Side-chain changes in a minibinder against a bacterial ArsR family transcriptional regulator

The target was an ArsR family transcriptional regulator from bacteria.

Target sequence: MGLDSQESSEHLRSIFKALGDPIRLRLFSLLTHEELCVCHLTESLKLPQSTVSRHLGVLRSAGLVSTRREGKWMHYRLAEDVPKQLIEMAGPLADRPADGERGECSSLA

Starting binder sequence: SEEEKAAIAALEKLVDSLPKNPDEAAREITDDQVAEGKEIVRILAGGEDPGVDPMSRKELVVLLQLMKMLIRIYLN

All structures and binding effects here were computed, not measured, and would need confirming by experiment.

Design 1. When introduced into the starting binder, E to D at position 59 had no clear effect on predicted binding. E59, in the binder's fourth helix, had rested against target P22 and L93. Aspartate kept the charge but was one methylene shorter, and it only grazed target P22 and L25. The lost packing apparently mattered little, and the starting binder remained the parent sequence, the base for further changes.

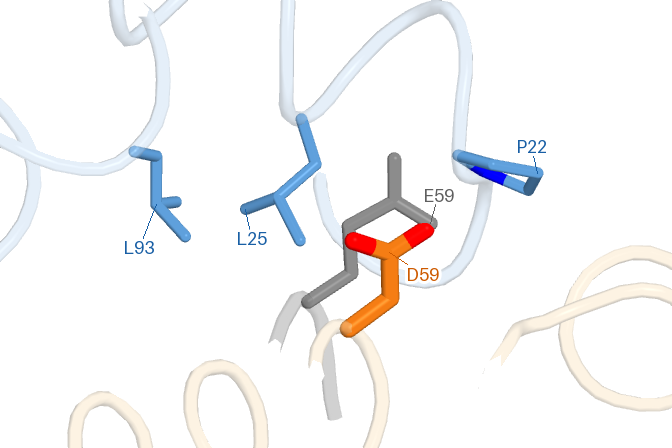
E to D at position 59, with the old side chain in gray, the new one in orange, and target P22, L25 and L93 in blue. In every panel, a dashed line is a polar contact in that particular model; the discussion ignores those that don't recur across predictions.

Design 2. The change was E to Q at position 59, and the modelled hold on the target was neither tighter nor looser. Glutamine packed against target P22 and L25 rather than P22 and L93, and hydrogen-bonded to the backbone of P22. A new hydrogen bond often merely replaces one made to water, which may explain the lack of gain. Neither charge nor exact length seemed critical here, and E59 stayed.

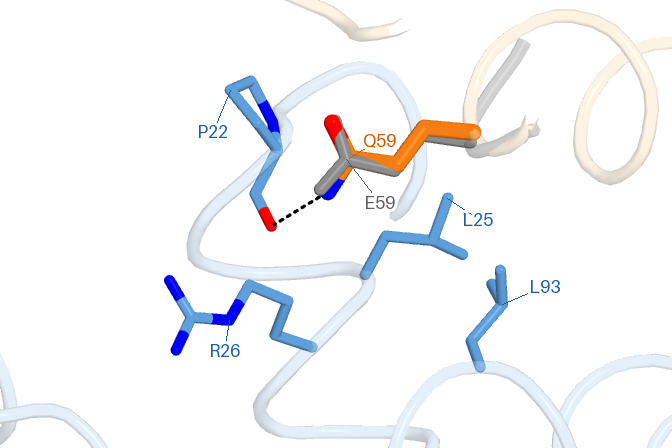
E to Q at position 59, shown with target P22, L25, R26 and L93.

Design 3. With I to S at position 71, predicted affinity was essentially flat. In the fourth helix, I71 had lain against target F16, whereas the small, polar serine only brushed target L12. Binder L70 picked up target I15, while binder A45 and V52 lost target K17 and G20, respectively. Other binder residues still covered F16, perhaps making the isoleucine dispensable. The change was not kept.

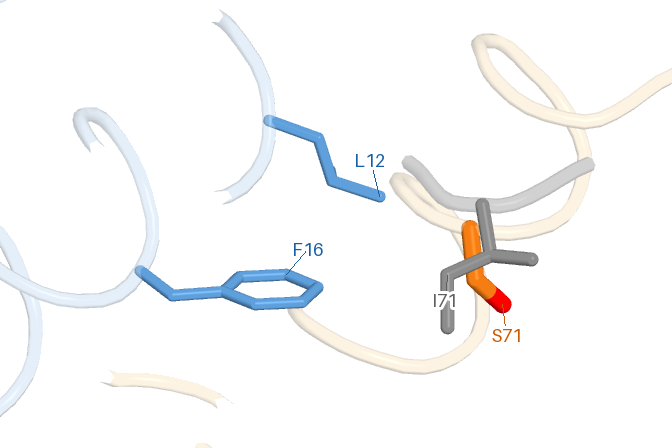
I to S at position 71, shown with target L12 and F16.

Design 4. For the variant with I to V at position 73, the interface was predicted to bind much as before. Near the end of the fourth helix, I73 had packed against target P83. Valine, also branched and nonpolar but one carbon smaller, made only glancing contact with target Q85. The P83 contact therefore seemed to contribute little, and the parent sequence stood.

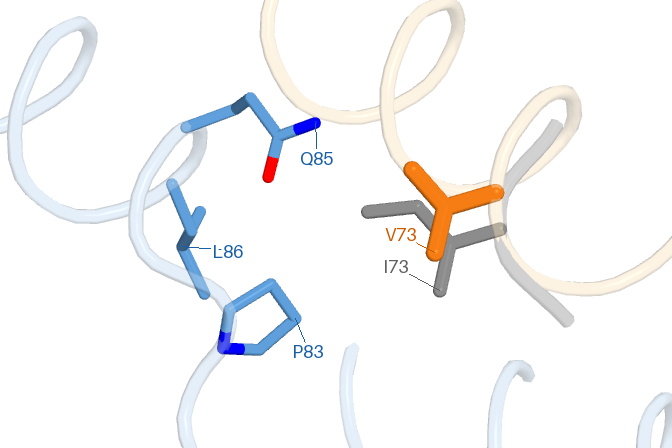
I to V at position 73, shown with target P83, Q85 and L86.

Design 5. Engineered into the parent sequence, D to V at position 49 tightened predicted binding. D49, in the loop between the binder's third and fourth helices, had scarcely reached target K17 and G20. Valine settled against both, although binder A45 gave up its packing on target F16 and K17. The hydrocarbon stem of a lysine and the exposed backbone of a glycine can accommodate a nonpolar group, which probably favored valine over an aspartate that formed no salt bridge. This design became the parent sequence.

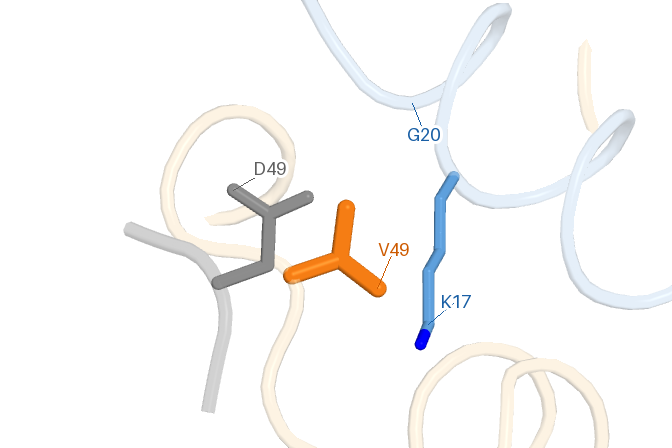
D to V at position 49, shown with target K17 and G20.

Design 6. When introduced into this binder, M to L at position 67 impaired predicted binding. Both side chains reached from the fourth helix to target F16, so the contacts did not explain the drop. One possibility was that flexible, unbranched methionine fitted the aromatic ring better than the forked end of leucine. M67 was retained.

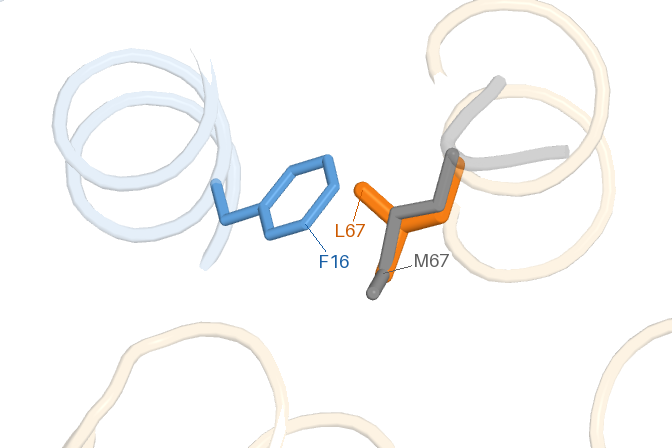
M to L at position 67, shown with target F16.

Design 7. The change was L to P at position 66, and the computed hold on the target was far looser. From the middle of the fourth helix, L66 had contacted target L86, M89 and A90, and proline kept only L86 and M89. Binder M69 lost target M89 and binder V52 lost target G20, while new contacts from binder Q65, L70 and L75 did not compensate. Proline lacks the amide hydrogen that a helix uses for backbone hydrogen bonding, so it probably distorted the main binding helix. L66 stayed.

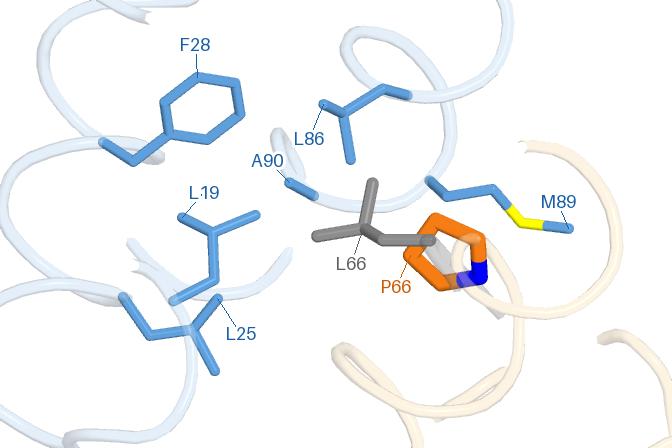
L to P at position 66, shown with target L19, L25, F28, L86, M89 and A90.

Design 8. With E to D at position 4, expected affinity stayed about level. E4, in the binder's first helix, had formed a salt bridge with target R13, and aspartate formed one too. The long, flexible arginine could presumably adjust to the shorter acid. The parent sequence was unchanged.

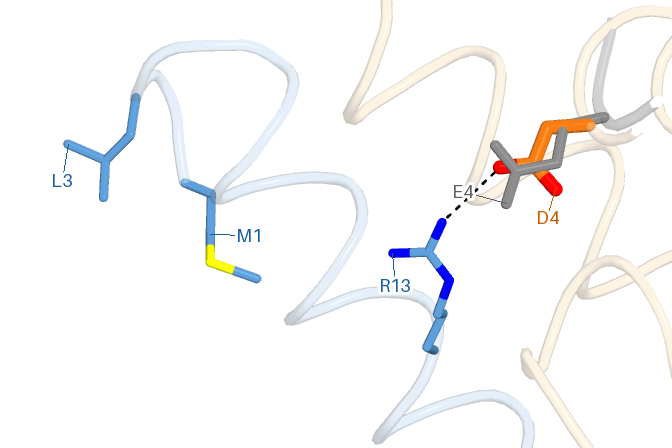
E to D at position 4, shown with target M1, L3 and R13.

Design 9. For the variant with P to E at position 54, the modelled interface bound about as well as that of the parent sequence. Glutamate preserved this loop position's packing on target P22, and neighboring binder M55 gained target L25. It also placed a negative charge near target D21. The repulsion may have been weak, or offset by the added packing. P54 was retained.

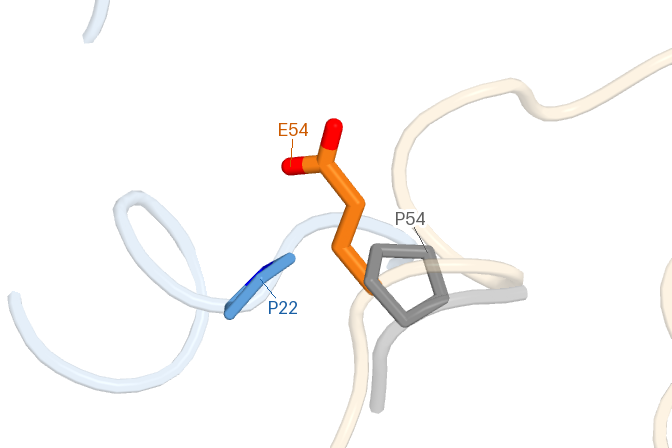
P to E at position 54, shown with target P22.

Design 10. Engineered into the parent sequence, M to N at position 55 greatly loosened predicted binding. From the binder's loop, M55 had stretched across target G20, D21 and P22, but the shorter, polar asparagine found no lasting contact. Binder V49 also came away from target K17 and G20, and binder V52 from G20. Gains by binder A45 on target F16 and binder Q65 on target M89 did not make up for this. Methionine appeared to anchor the whole loop, and it was kept.

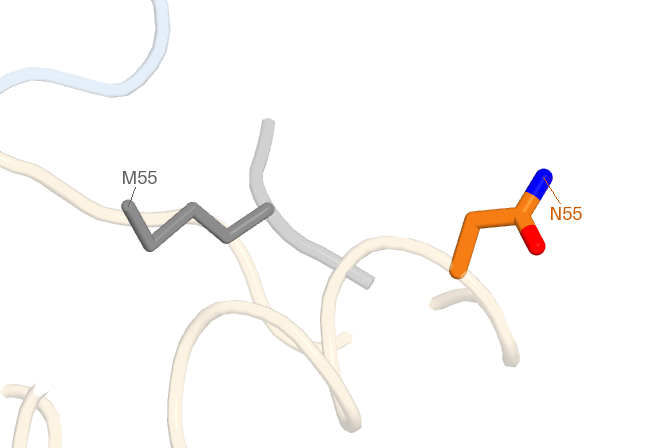
M to N at position 55, with the old binder overlaid on the new pose and no target residue near enough to be drawn.

Design 11. When introduced into the binder, A to E at position 45 weakened predicted binding. A45, in the third helix, had only skimmed target R13, F16 and K17. Glutamate packed against F16 and K17 but formed no salt bridge, despite the positive charges nearby. Binder M55 gained target L25, yet binder V49 lost target K17 and G20, suggesting that the larger side chain displaced a more useful contact. The change was dropped.

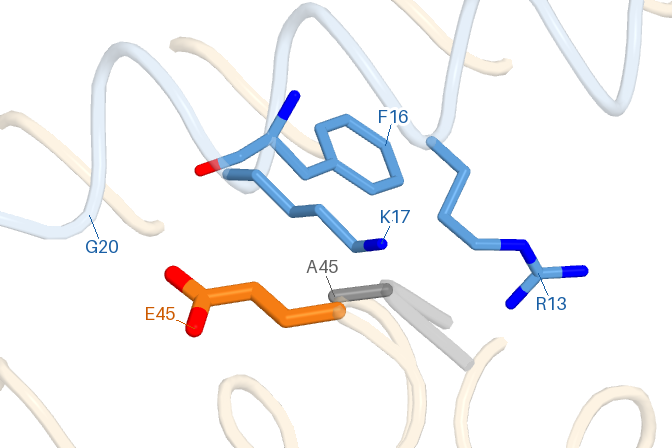
A to E at position 45, shown with target R13, F16, K17 and G20.

Design 12. The change was L to M at position 75, and the predicted hold on the target was much the same. At the end of the fourth helix, leucine and methionine both leaned on target L12. Two nonpolar side chains of similar size seemed interchangeable here, unlike the same pair at position 67. L75 stayed in the parent sequence.

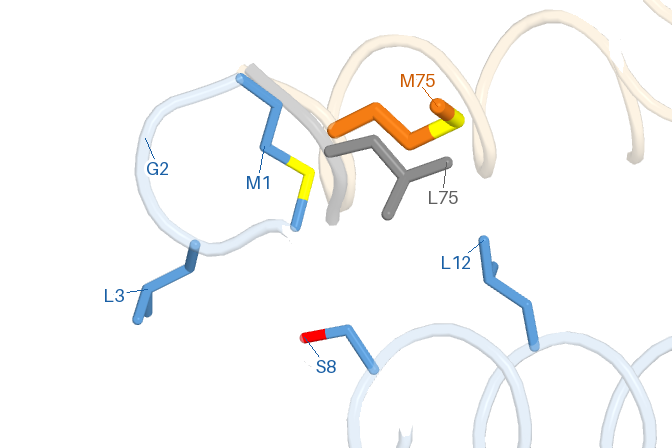
L to M at position 75, shown with target M1, G2, L3, S8 and L12.

Design 13. With L to Y at position 75, computed affinity moved neither clearly up nor down. Tyrosine maintained the contact with target L12 and added a hydrogen bond to target S9, while binder V62 gained target L93. As at position 59, an extra hydrogen bond brought no evident benefit, possibly because water served those polar groups equally well. The change was not carried forward.

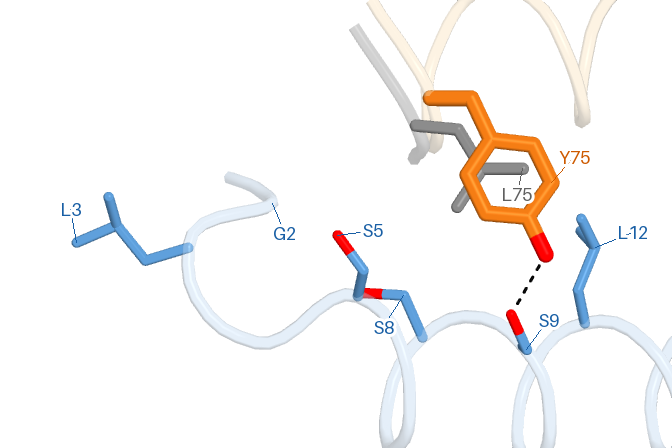
L to Y at position 75, shown with target residues including S5, S8, S9 and L12.

Design 14. For the variant with E to W at position 4, the interface was predicted to bind better. The salt bridge to target R13 gave way to tryptophan packing against target S9 and R13. Elsewhere, binder V62, I73 and L75 gained target L93, Q85 and S8, respectively. A broad indole ring can lie along an arginine and bury considerable surface, which may have been worth more than the charge pairing offered by either acid. This design, which also carried V49, became the parent sequence.

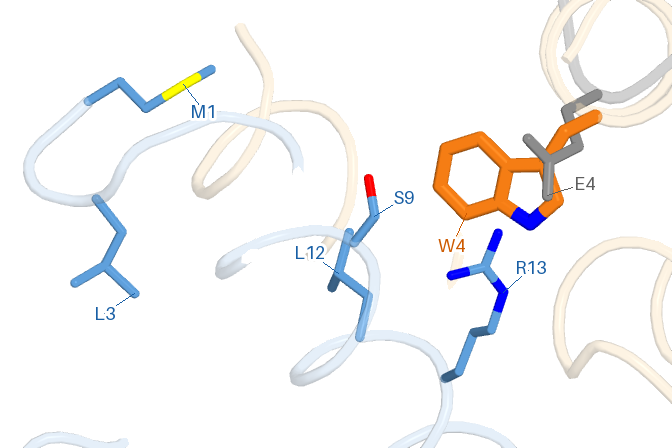
E to W at position 4, shown with target M1, L3, S9, L12 and R13.

Design 15. Engineered into the new parent sequence, Y to F at position 74 roughly preserved predicted binding. Y74, in the fourth helix, had touched target H11, L12 and P83. Without the hydroxyl, the ring kept H11 and L12 but lost P83, and binder I73 and L75 let go of target Q85 and S8, respectively. The ring alone seemed sufficient, but with nothing gained, Y74 stayed.

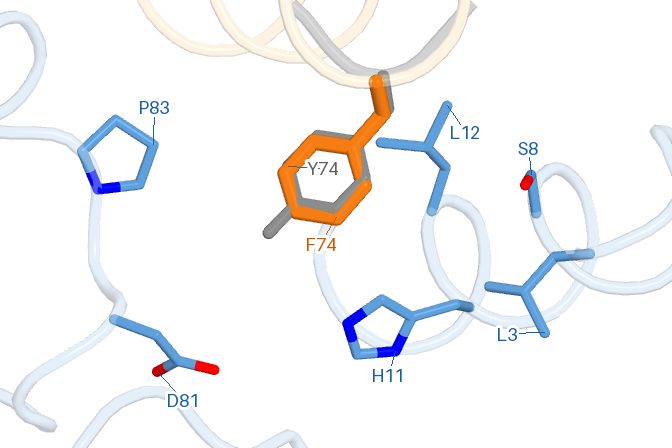
Y to F at position 74, shown with target residues including H11, L12, D81 and P83.

Design 16. When introduced into this binder, L to I at position 63 impaired predicted binding. Both isomers met target L19 from the fourth helix. However, binder V52 lost target G20 and binder L66 lost target A90, while binder A45 gained target F16 and K17 and binder Q65 gained target M89. Isoleucine branches closer to the backbone and may have shifted how the helix sat, though these mixed contacts did not settle the cause. L63 was retained.

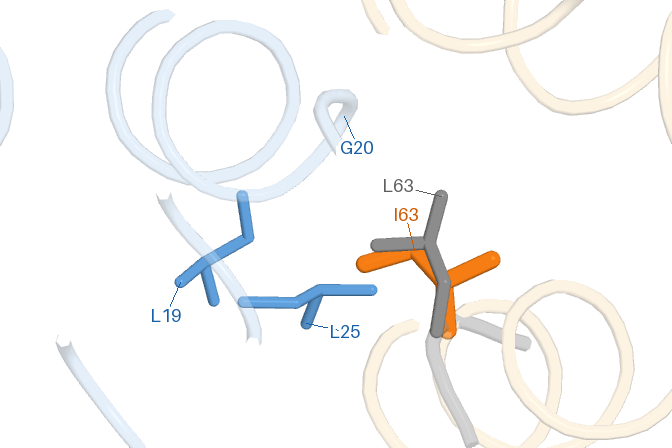
L to I at position 63, shown with target L19, G20 and L25.

The best overall was design 14, which combined D to V at position 49 with E to W at position 4. It was predicted to bind far better than the starting binder, and its interface was modelled with confidence.

Final binder sequence: SEEWKAAIAALEKLVDSLPKNPDEAAREITDDQVAEGKEIVRILAGGEVPGVDPMSRKELVVLLQLMKMLIRIYLN

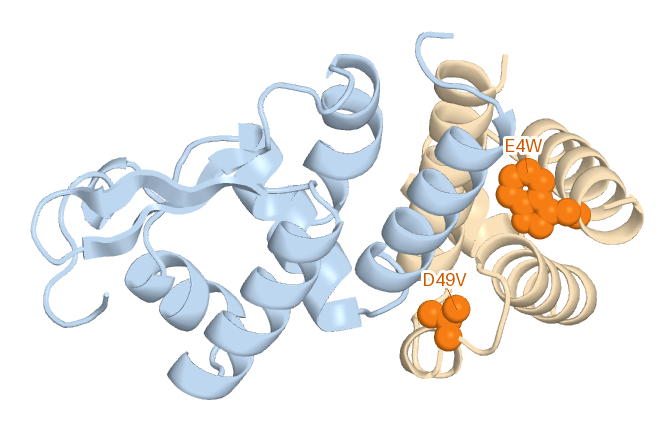
The final complex, with the target in pale blue, the binder in pale orange, and the changed side chains W4 and V49 as orange spheres.

The predictions favored a binder that met this target with well-fitted nonpolar side chains. In the fourth helix, that meant leucine at position 63 against target L19, leucine at 66 against target L86, M89 and A90, and methionine at 67 against target F16. In the loop, it meant methionine at 55 across target G20 to P22 and valine at 49 against target K17 and G20. At position 4, a large aromatic ring beside target S9 and R13 was preferred to an acid. Binder L44, V52, K58, V62, M69 and L70 also lined the interface, but their requirements went untested.

Binder positions 54, 59, 71, 73, 74 and 75 tolerated the changes tried, and added hydrogen bonds brought no clear predicted gain. The predictions argued most strongly against proline at 66 and a short polar residue at 55. They also disfavored glutamate in place of the small alanine at 45, and even the seemingly conservative choices of isoleucine at 63 and leucine at 67, where side-chain shape appeared to matter.